# Substitutions in a nanobody against a RovC-like domain protein

The target is the T6SS transcription factor RovC-like DNA binding domain-containing protein from Alphaproteobacteria.

Target sequence: MSKPELNPEIADDVPWSETITDYDERHLIVYLRLLDAVAAGASDEAMSRTVLGIDPTREAERARNALASHLRRARWMSEKGYRHLLNAGAH

Starting nanobody, numbered sequentially: QLQLVESGGGLVQAGGSMRLSCAASGSSDKNIQGWHRQAPGKQRELVAAIMGSATNLDDSVKGRFTISRDNTKNTVYLQMNSLKVEDTAVYYCARLDVRNLLKAYWGQGTQVTVSS

Co-folded model of the target and the binder:
């Protein structure tokens, strides 16, 4: 099981799976930050810059695409992935 | 060394309400937390989880149960309303410590009994 990282490298697109991936395990803190930011009403620009570390004025397309994929994955984690995490950690 | 303590269980009549608490000893800042329950003769099942500010509830308790967290008290709550006899179980809180290789911590459990 990969160790979650505080500042992991951000892929342009999250590797998608119906199960928890190594990428997910390293990026759990990123997903948590995104879920909190959405709940706080943060703008896409703010989330891209402060959570993903991608400057939307310099890399607009990358910021938009990376944010969309990571938000989609964070939402999946909160809706379905949490069961995999809690059950796996029960061991 | 993290310890989880459940409290708030007991006997309640069907249709009633009860609030469970899960207090953690020690400091923790990045966690995924949930409540499980185990009825006699049945497998332990996940009832509710909280990840960041997002919450999720099993379909069997949606609309009746709510999970919440108070970070200043390092405590997670399960509010149970409109209780049914089928909700009778031992309730366990669980925490995954994100910074400690997703190590799981479990409480000792608190009995909830719903009488008709």
């Amino acid at each position: 099981m990969s160790k979650p990282e505080l500042n992991p490298e951000i892929a342009d697109d999250v590797p998608w799976s119906e199960t928890i991936t190594d990428y997910d395990e390293r990026h759990l803190i990123v997903y948590l930050r995104l879920l909190d930011a959405v709940a706080a009403g943060a703008s896409d620009e703010a989330m891209s810059r402060t959570v993903l570390g991608i400057d939307p004025t310099r890399e607009a397309e990358r910021a938009r695409n990376a944010l969309a994929s990571h938000l989609r994955r964070a939402r999946w984690m909160s809706e379905k992935g949490y069961r995999h995490l809690l059950n796996a950690g029960a061991h | 060394q993290l310890q989880l303590v459940e409290s708030g269980g007991g006997l309640v009549q069907a249709g009633g309400s009860m609030r469970l608490s899960c207090a953690a000893s020690g400091s923790s800042d990045k966690n995924i937390q949930g409540w499980h329950r185990q009825a006699p003769g049945k497998q332990r099942e996940l009832v509710a989880a909280i990840m960041g500010s997002a919450t999720n509830l099993d379909d069997s308790v949606k609309g009746r149960f709510t999970i919440s967290r108070d970070n200043t008290k390092n405590t997670v709550y399960l509010q149970m309303n409109s209780l049914k006899v089928e909700d009778t179980a031992v309730y366990y809180c669980a925490r995954l410590d994100v910074r400690n290789l997703l190590k799981a911590y479990w409480g000792q459990g608190t009995q909830v009994t719903v009488s008709s």

All structures and effects on binding described here are computed predictions, not laboratory measurements.

1. Gly52→Lys/Leu96→Gln/Ala104→Gly alters three nanobody residues: Gly52 grazes target Leu32 and Asp36, Leu96 lies against target Leu85 and Leu86, and Ala104 meets target Gly89. The candidate ranks worse than the starting design, which remains the current lead. No reliable complex emerges; a polar Gln96 beside two leucines may contribute, but its effect is not isolated.

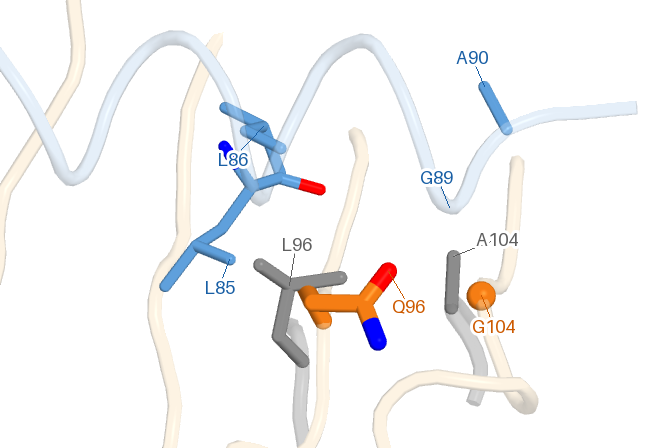
Leu96→Gln and Ala104→Gly near target Leu85, Leu86 and Gly89, with old side chains gray, new ones orange and target residues blue. In every panel, a dashed line is a polar contact in that particular model; the text follows the consensus of the predictions, so the two can differ.

2. Val98→Ile enlarges a CDR3 residue touching target Pro4 and Ile29. The ranking is essentially unchanged, and Val98 stays. Isoleucine also reaches target Leu28, apparently to little benefit.

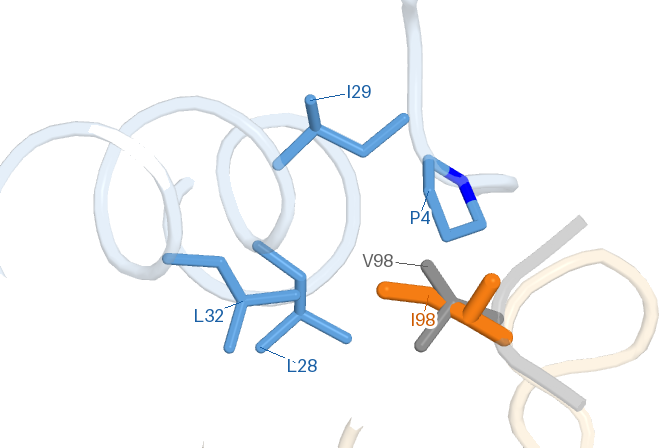
Val98→Ile beside target Pro4, Leu28 and Ile29.

3. Asn56→Asp replaces a CDR2 amide that hydrogen-bonds to the backbone of target Ser78 and touches target Glu79 and Tyr82. It is predicted to weaken binding and is dropped. The pose is uncertain, but aspartate lacks the amide's hydrogen-bond donor and may repel target Glu79.

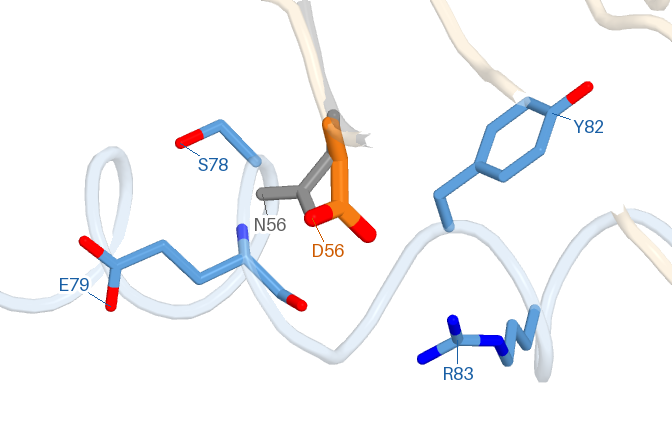
Asn56→Asp near target Ser78, Glu79 and Tyr82.

4. Ile32→Glu changes a CDR1 residue resting on target Leu86. The candidate ranks far worse, so Ile32 stays. The nanobody can no longer be placed reliably, plausibly because burying a carboxylate against a nonpolar surface strips it of water without supplying a partner.

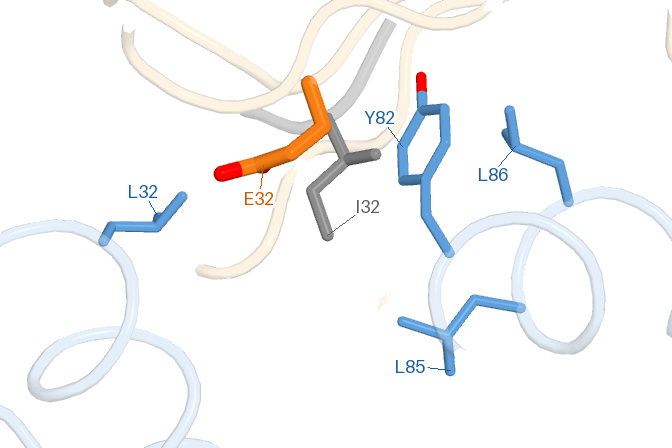
Ile32→Glu near target Leu32, Leu85 and Leu86.

5. Ala104→Leu extends the small CDR3 side chain next to target Gly89. The modelled interface improves, and this candidate becomes the current lead. Leu104 reaches target Leu86, probably covering more hydrophobic surface. Nanobody His36 also gains a hydrogen bond to that residue's backbone, while nanobody Val98 and Leu102 pick up target Leu32 and Glu25, respectively.

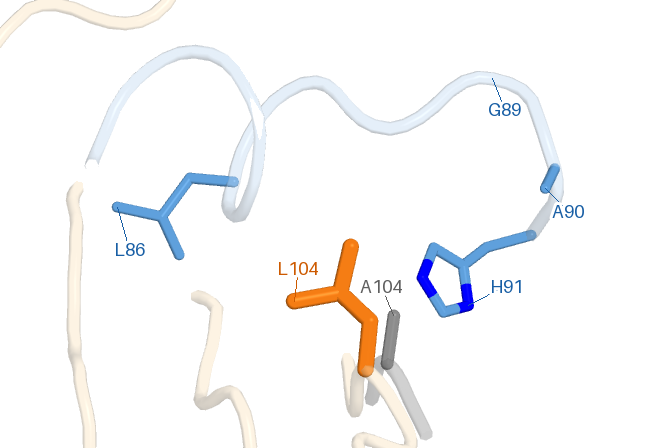
Ala104→Leu beside target Leu86 and Gly89.

6. Met51→Phe puts an aromatic ring where CDR2 meets target Leu32, Leu35 and Met77. The substitution is predicted to strengthen binding and is carried forward. Phe51 keeps those partners and adds target Ser78 and Tyr82. The broad, rigid ring probably fills the space between target helices better, outweighing the loss of a hydrogen bond from nanobody Ser53 to target Asp36 and of contact between nanobody Ala54 and target Leu35.

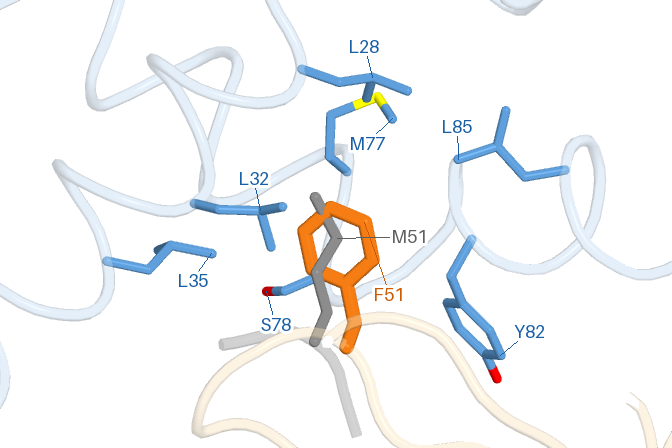
Met51→Phe among target Leu32, Leu35, Met77, Ser78 and Tyr82.

7. Gln33→Gly/Phe51→Met/Ser53→Tyr replaces that ring and two peripheral residues: Gln33 brushes target Leu86, and Ser53 skims target Leu35, Asp36 and Ala39. The candidate ranks far worse than the current lead and is discarded. Tyr53 makes a backbone hydrogen bond with target Asp36 and meets target Ala39, but Met51 gives up target Ser78 and Tyr82, a likely part of the cost.

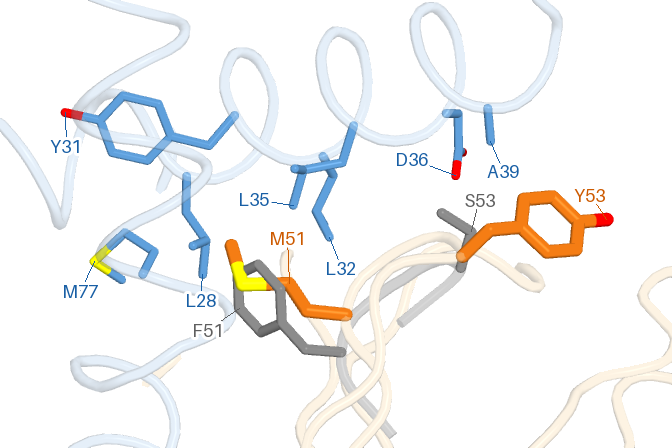
Phe51→Met and Ser53→Tyr near target Leu32, Asp36, Ala39 and Met77.

8. In Leu57→Ile/Leu96→Asn/Leu104→Lys, the outgoing Leu96 rests on target Leu85, while Leu57 and Leu104 here only graze target Arg83 and Leu86, respectively. The modelled interface deteriorates sharply, and the current lead stands. Lys104 contacts target Leu86 and hydrogen-bonds to its backbone, but Asn96 scarcely reaches the target and nanobody Phe51 loses target Tyr82. Polar groups probably suit this leucine patch poorly, though no single substitution can be blamed.

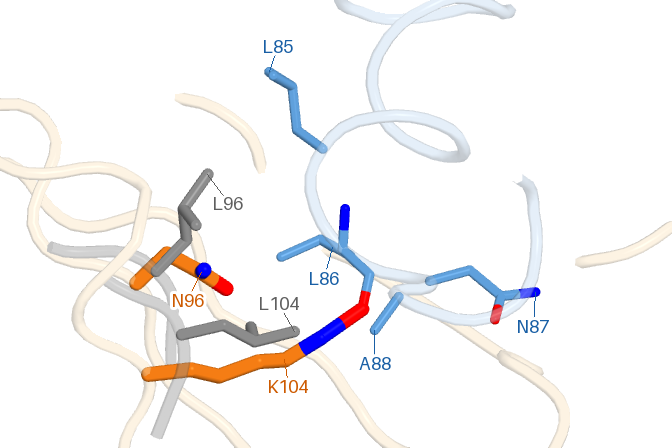
Leu96→Asn and Leu104→Lys beside target Leu85 and Leu86.

9. Ile32→Leu/Asp97→Asn/Leu101→Pro changes Ile32, on target Leu86; Asp97, which has no lasting target partner; and Leu101, on target Lys3. The combination ranks worse and is not kept. Nanobody Leu32 adds target Leu85, but Pro101 disengages and neighbouring Leu102 loses target Met1 and Pro4. Proline may bend CDR3 away from the target's N-terminus, although the other substitutions could contribute.

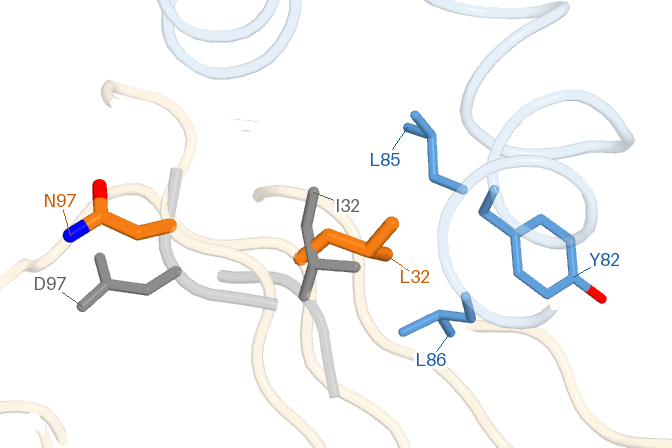
Ile32→Leu and Asp97→Asn, shown with target Tyr82, Leu85 and Leu86.

10. Asp58→Trp replaces the CDR2 residue that forms a salt bridge with target Arg83. Binding is predicted to weaken greatly, so Asp58 stays. Trp58 lies against target Tyr82 and Arg83, and nanobody Trp106 gains target Gly89, but this packing apparently cannot make up for the lost charge pair.

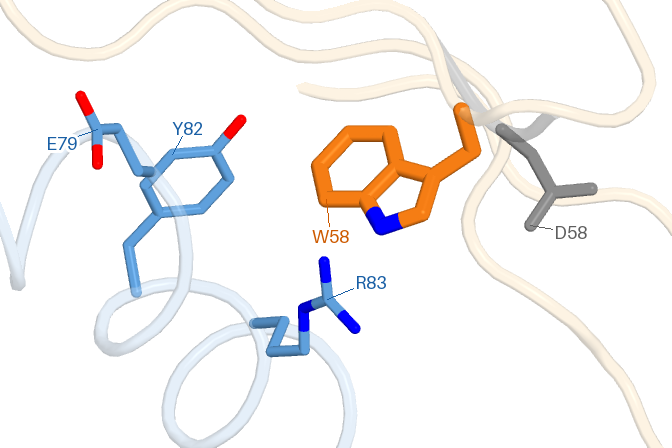
Asp58→Trp beside target Tyr82 and Arg83.

11. Val98→Leu lengthens a side chain that now touches target Leu32. The candidate ranks about level with the current lead, which is retained. Leu98 meets target Pro4 and Leu28 instead, suggesting an even trade of nonpolar contacts. Nanobody Arg99 also moves clear of the like-charged target Arg33, without net gain.

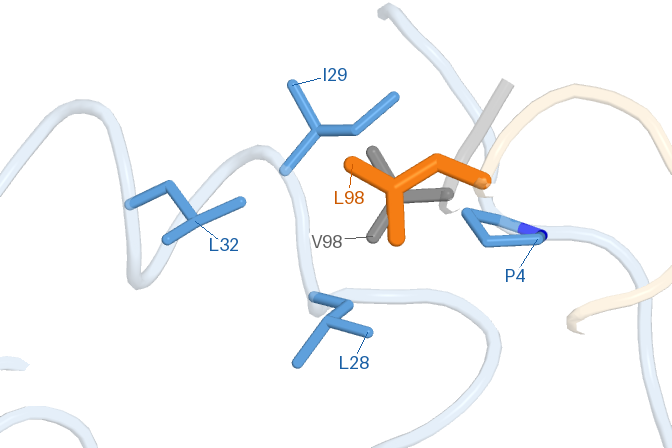
Val98→Leu among target Pro4, Leu28 and Leu32.

12. Ile32→Leu/Phe51→Ile/Val98→Ile reshapes three hydrophobic residues: Ile32 on target Leu86, Phe51 between the target helices, and Val98 on target Leu32. The modelled interface deteriorates, and none is kept. Ile51 retains target Ser78 and Tyr82 but loses target Leu32, Leu35 and Met77. Nanobody Leu32 shifts to target Leu32 and Leu85, and Ile98 to target Leu28 and Ile29. Since all three remain nonpolar, size and shape probably matter alongside hydrophobicity.

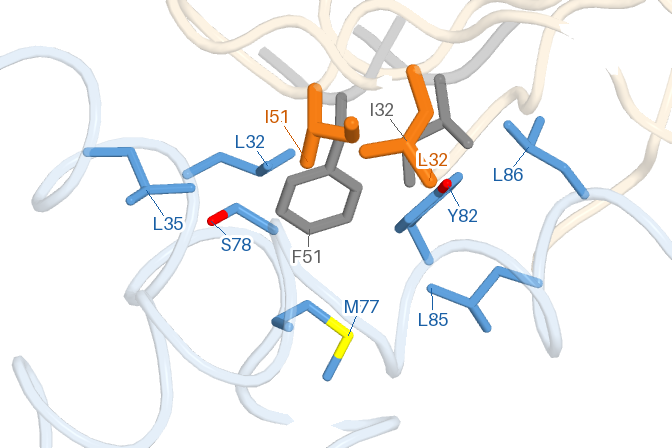
Ile32→Leu and Phe51→Ile among target Leu32, Met77, Tyr82 and Leu86.

13. Ser53→Gln/Asn56→Arg/Asp58→Glu lengthens three CDR2 residues. Ser53 lightly touches the surface around target Asp36, Asn56 engages target Ser78 and Tyr82, and Asp58 pairs with target Arg83. The candidate ranks better and becomes the current lead. Gln53 only brushes target Asp36, whereas Arg56 hydrogen-bonds to both backbone and side chain of target Ser78. Glu58 keeps the salt bridge and adds a hydrogen bond to target Tyr82. Nanobody Ile32, Phe51 and Val98 gain target Leu28 as nanobody Leu102 releases it. The richer polar network plausibly helps, but individual contributions are unresolved.

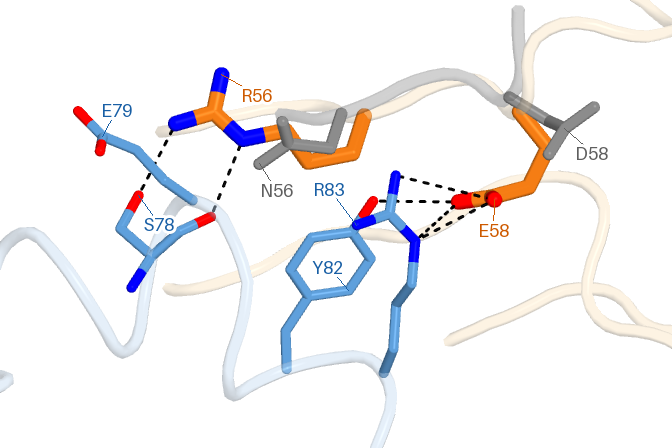
Asn56→Arg and Asp58→Glu beside target Ser78, Tyr82 and Arg83.

14. Lys30→Tyr/Gln33→Thr/Phe51→Met alters Lys30, which lacks a consistent target contact; Gln33, at the edge of target Leu86; and the helix-bridging Phe51. Predicted binding weakens greatly, leaving the current lead in place. Tyr30 reaches target Leu6, Ile29 and Arg33, but Met51 holds only target Ser78 and Tyr82. The new peripheral contacts seem unable to offset losses at the centre.

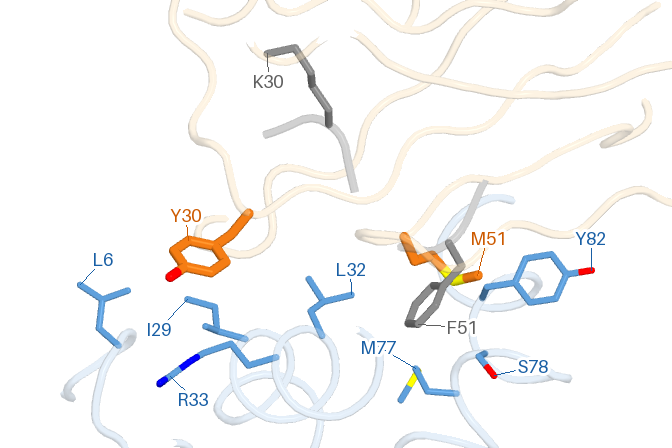
Lys30→Tyr and Phe51→Met near target Leu6, Ile29, Arg33 and Tyr82.

15. Val98→Leu is applied to the current lead, whose valine touches target Leu28 and Leu32. The ranking hardly moves, and Val98 stays. Leucine exchanges target Leu32 for target Pro4, again suggesting tolerance of similar aliphatic side chains.

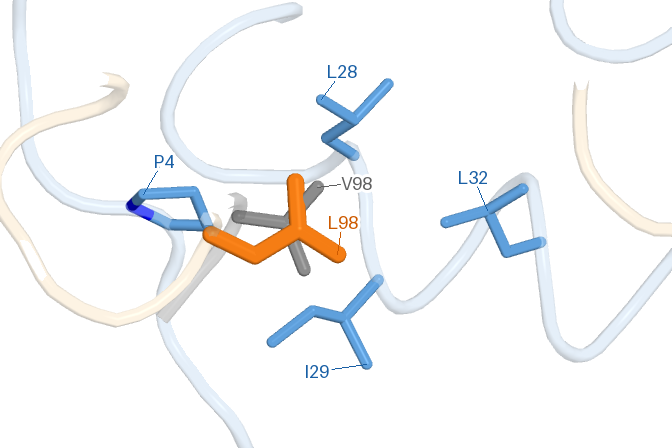
Val98→Leu beside target Pro4, Leu28 and Leu32.

16. Phe51→Met alone replaces the ring contacting target Leu28, Leu32, Leu35, Met77, Ser78 and Tyr82. This candidate ranks far worse and is rejected. Met51 loses target Leu28, Leu35 and Tyr82, while nanobody Asn31 and Ile32 lose target Leu32 and Leu28, respectively. A new salt bridge from nanobody Lys30 to target Asp36 does not compensate. The ring appears both to fill its own site and to support CDR1 packing.

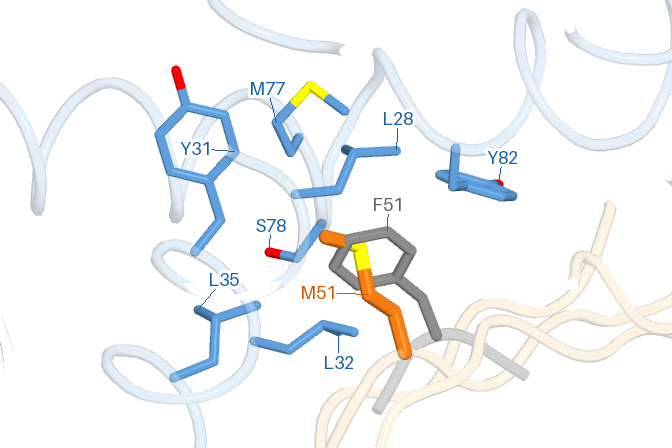
Phe51→Met among target Leu28, Leu32, Leu35, Met77 and Tyr82.

The best design overall is candidate 13, carrying Met51→Phe/Ser53→Gln/Asn56→Arg/Asp58→Glu/Ala104→Leu. It ranks far better than the start, and its interface is predicted with confidence.

Final sequence: QLQLVESGGGLVQAGGSMRLSCAASGSSDKNIQGWHRQAPGKQRELVAAIFGQATRLEDSVKGRFTISRDNTKNTVYLQMNSLKVEDTAVYYCARLDVRNLLKLYWGQGTQVTVSS

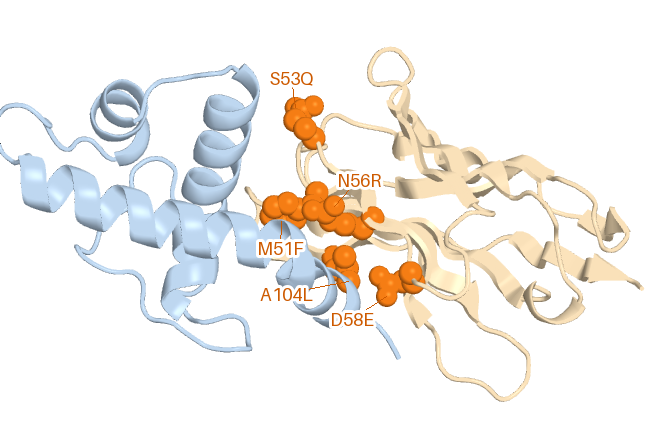
The final complex, with the target pale blue, the nanobody pale orange and side chains that differ from the start as orange spheres.

Against this target, the predictions favor a hydrophobic centre bordered by matched polar contacts. Nanobody position 51 does best with phenylalanine, which spans the helices bearing target Leu32 and Tyr82 more fully than methionine or isoleucine. The patch at target Leu85 and Leu86 favors aliphatic cover from nanobody Ile32, Leu46, Leu96 and Leu104. At the border, the predictions favor a hydrogen-bond donor at position 56 for target Ser78 and a carboxylate at 58 for target Arg83; arginine and glutamate rank best, though tested only together with Gln53. Position 98 accepts valine, isoleucine or leucine about equally.

The clearest things to avoid in the nanobody are an acid at 32 or 56, loss of the ring at 51, and trading the charge at 58 for aromatic bulk. Polar residues at 96 or 104 and proline at 101 also look unfavorable, but that evidence comes only from combined substitutions.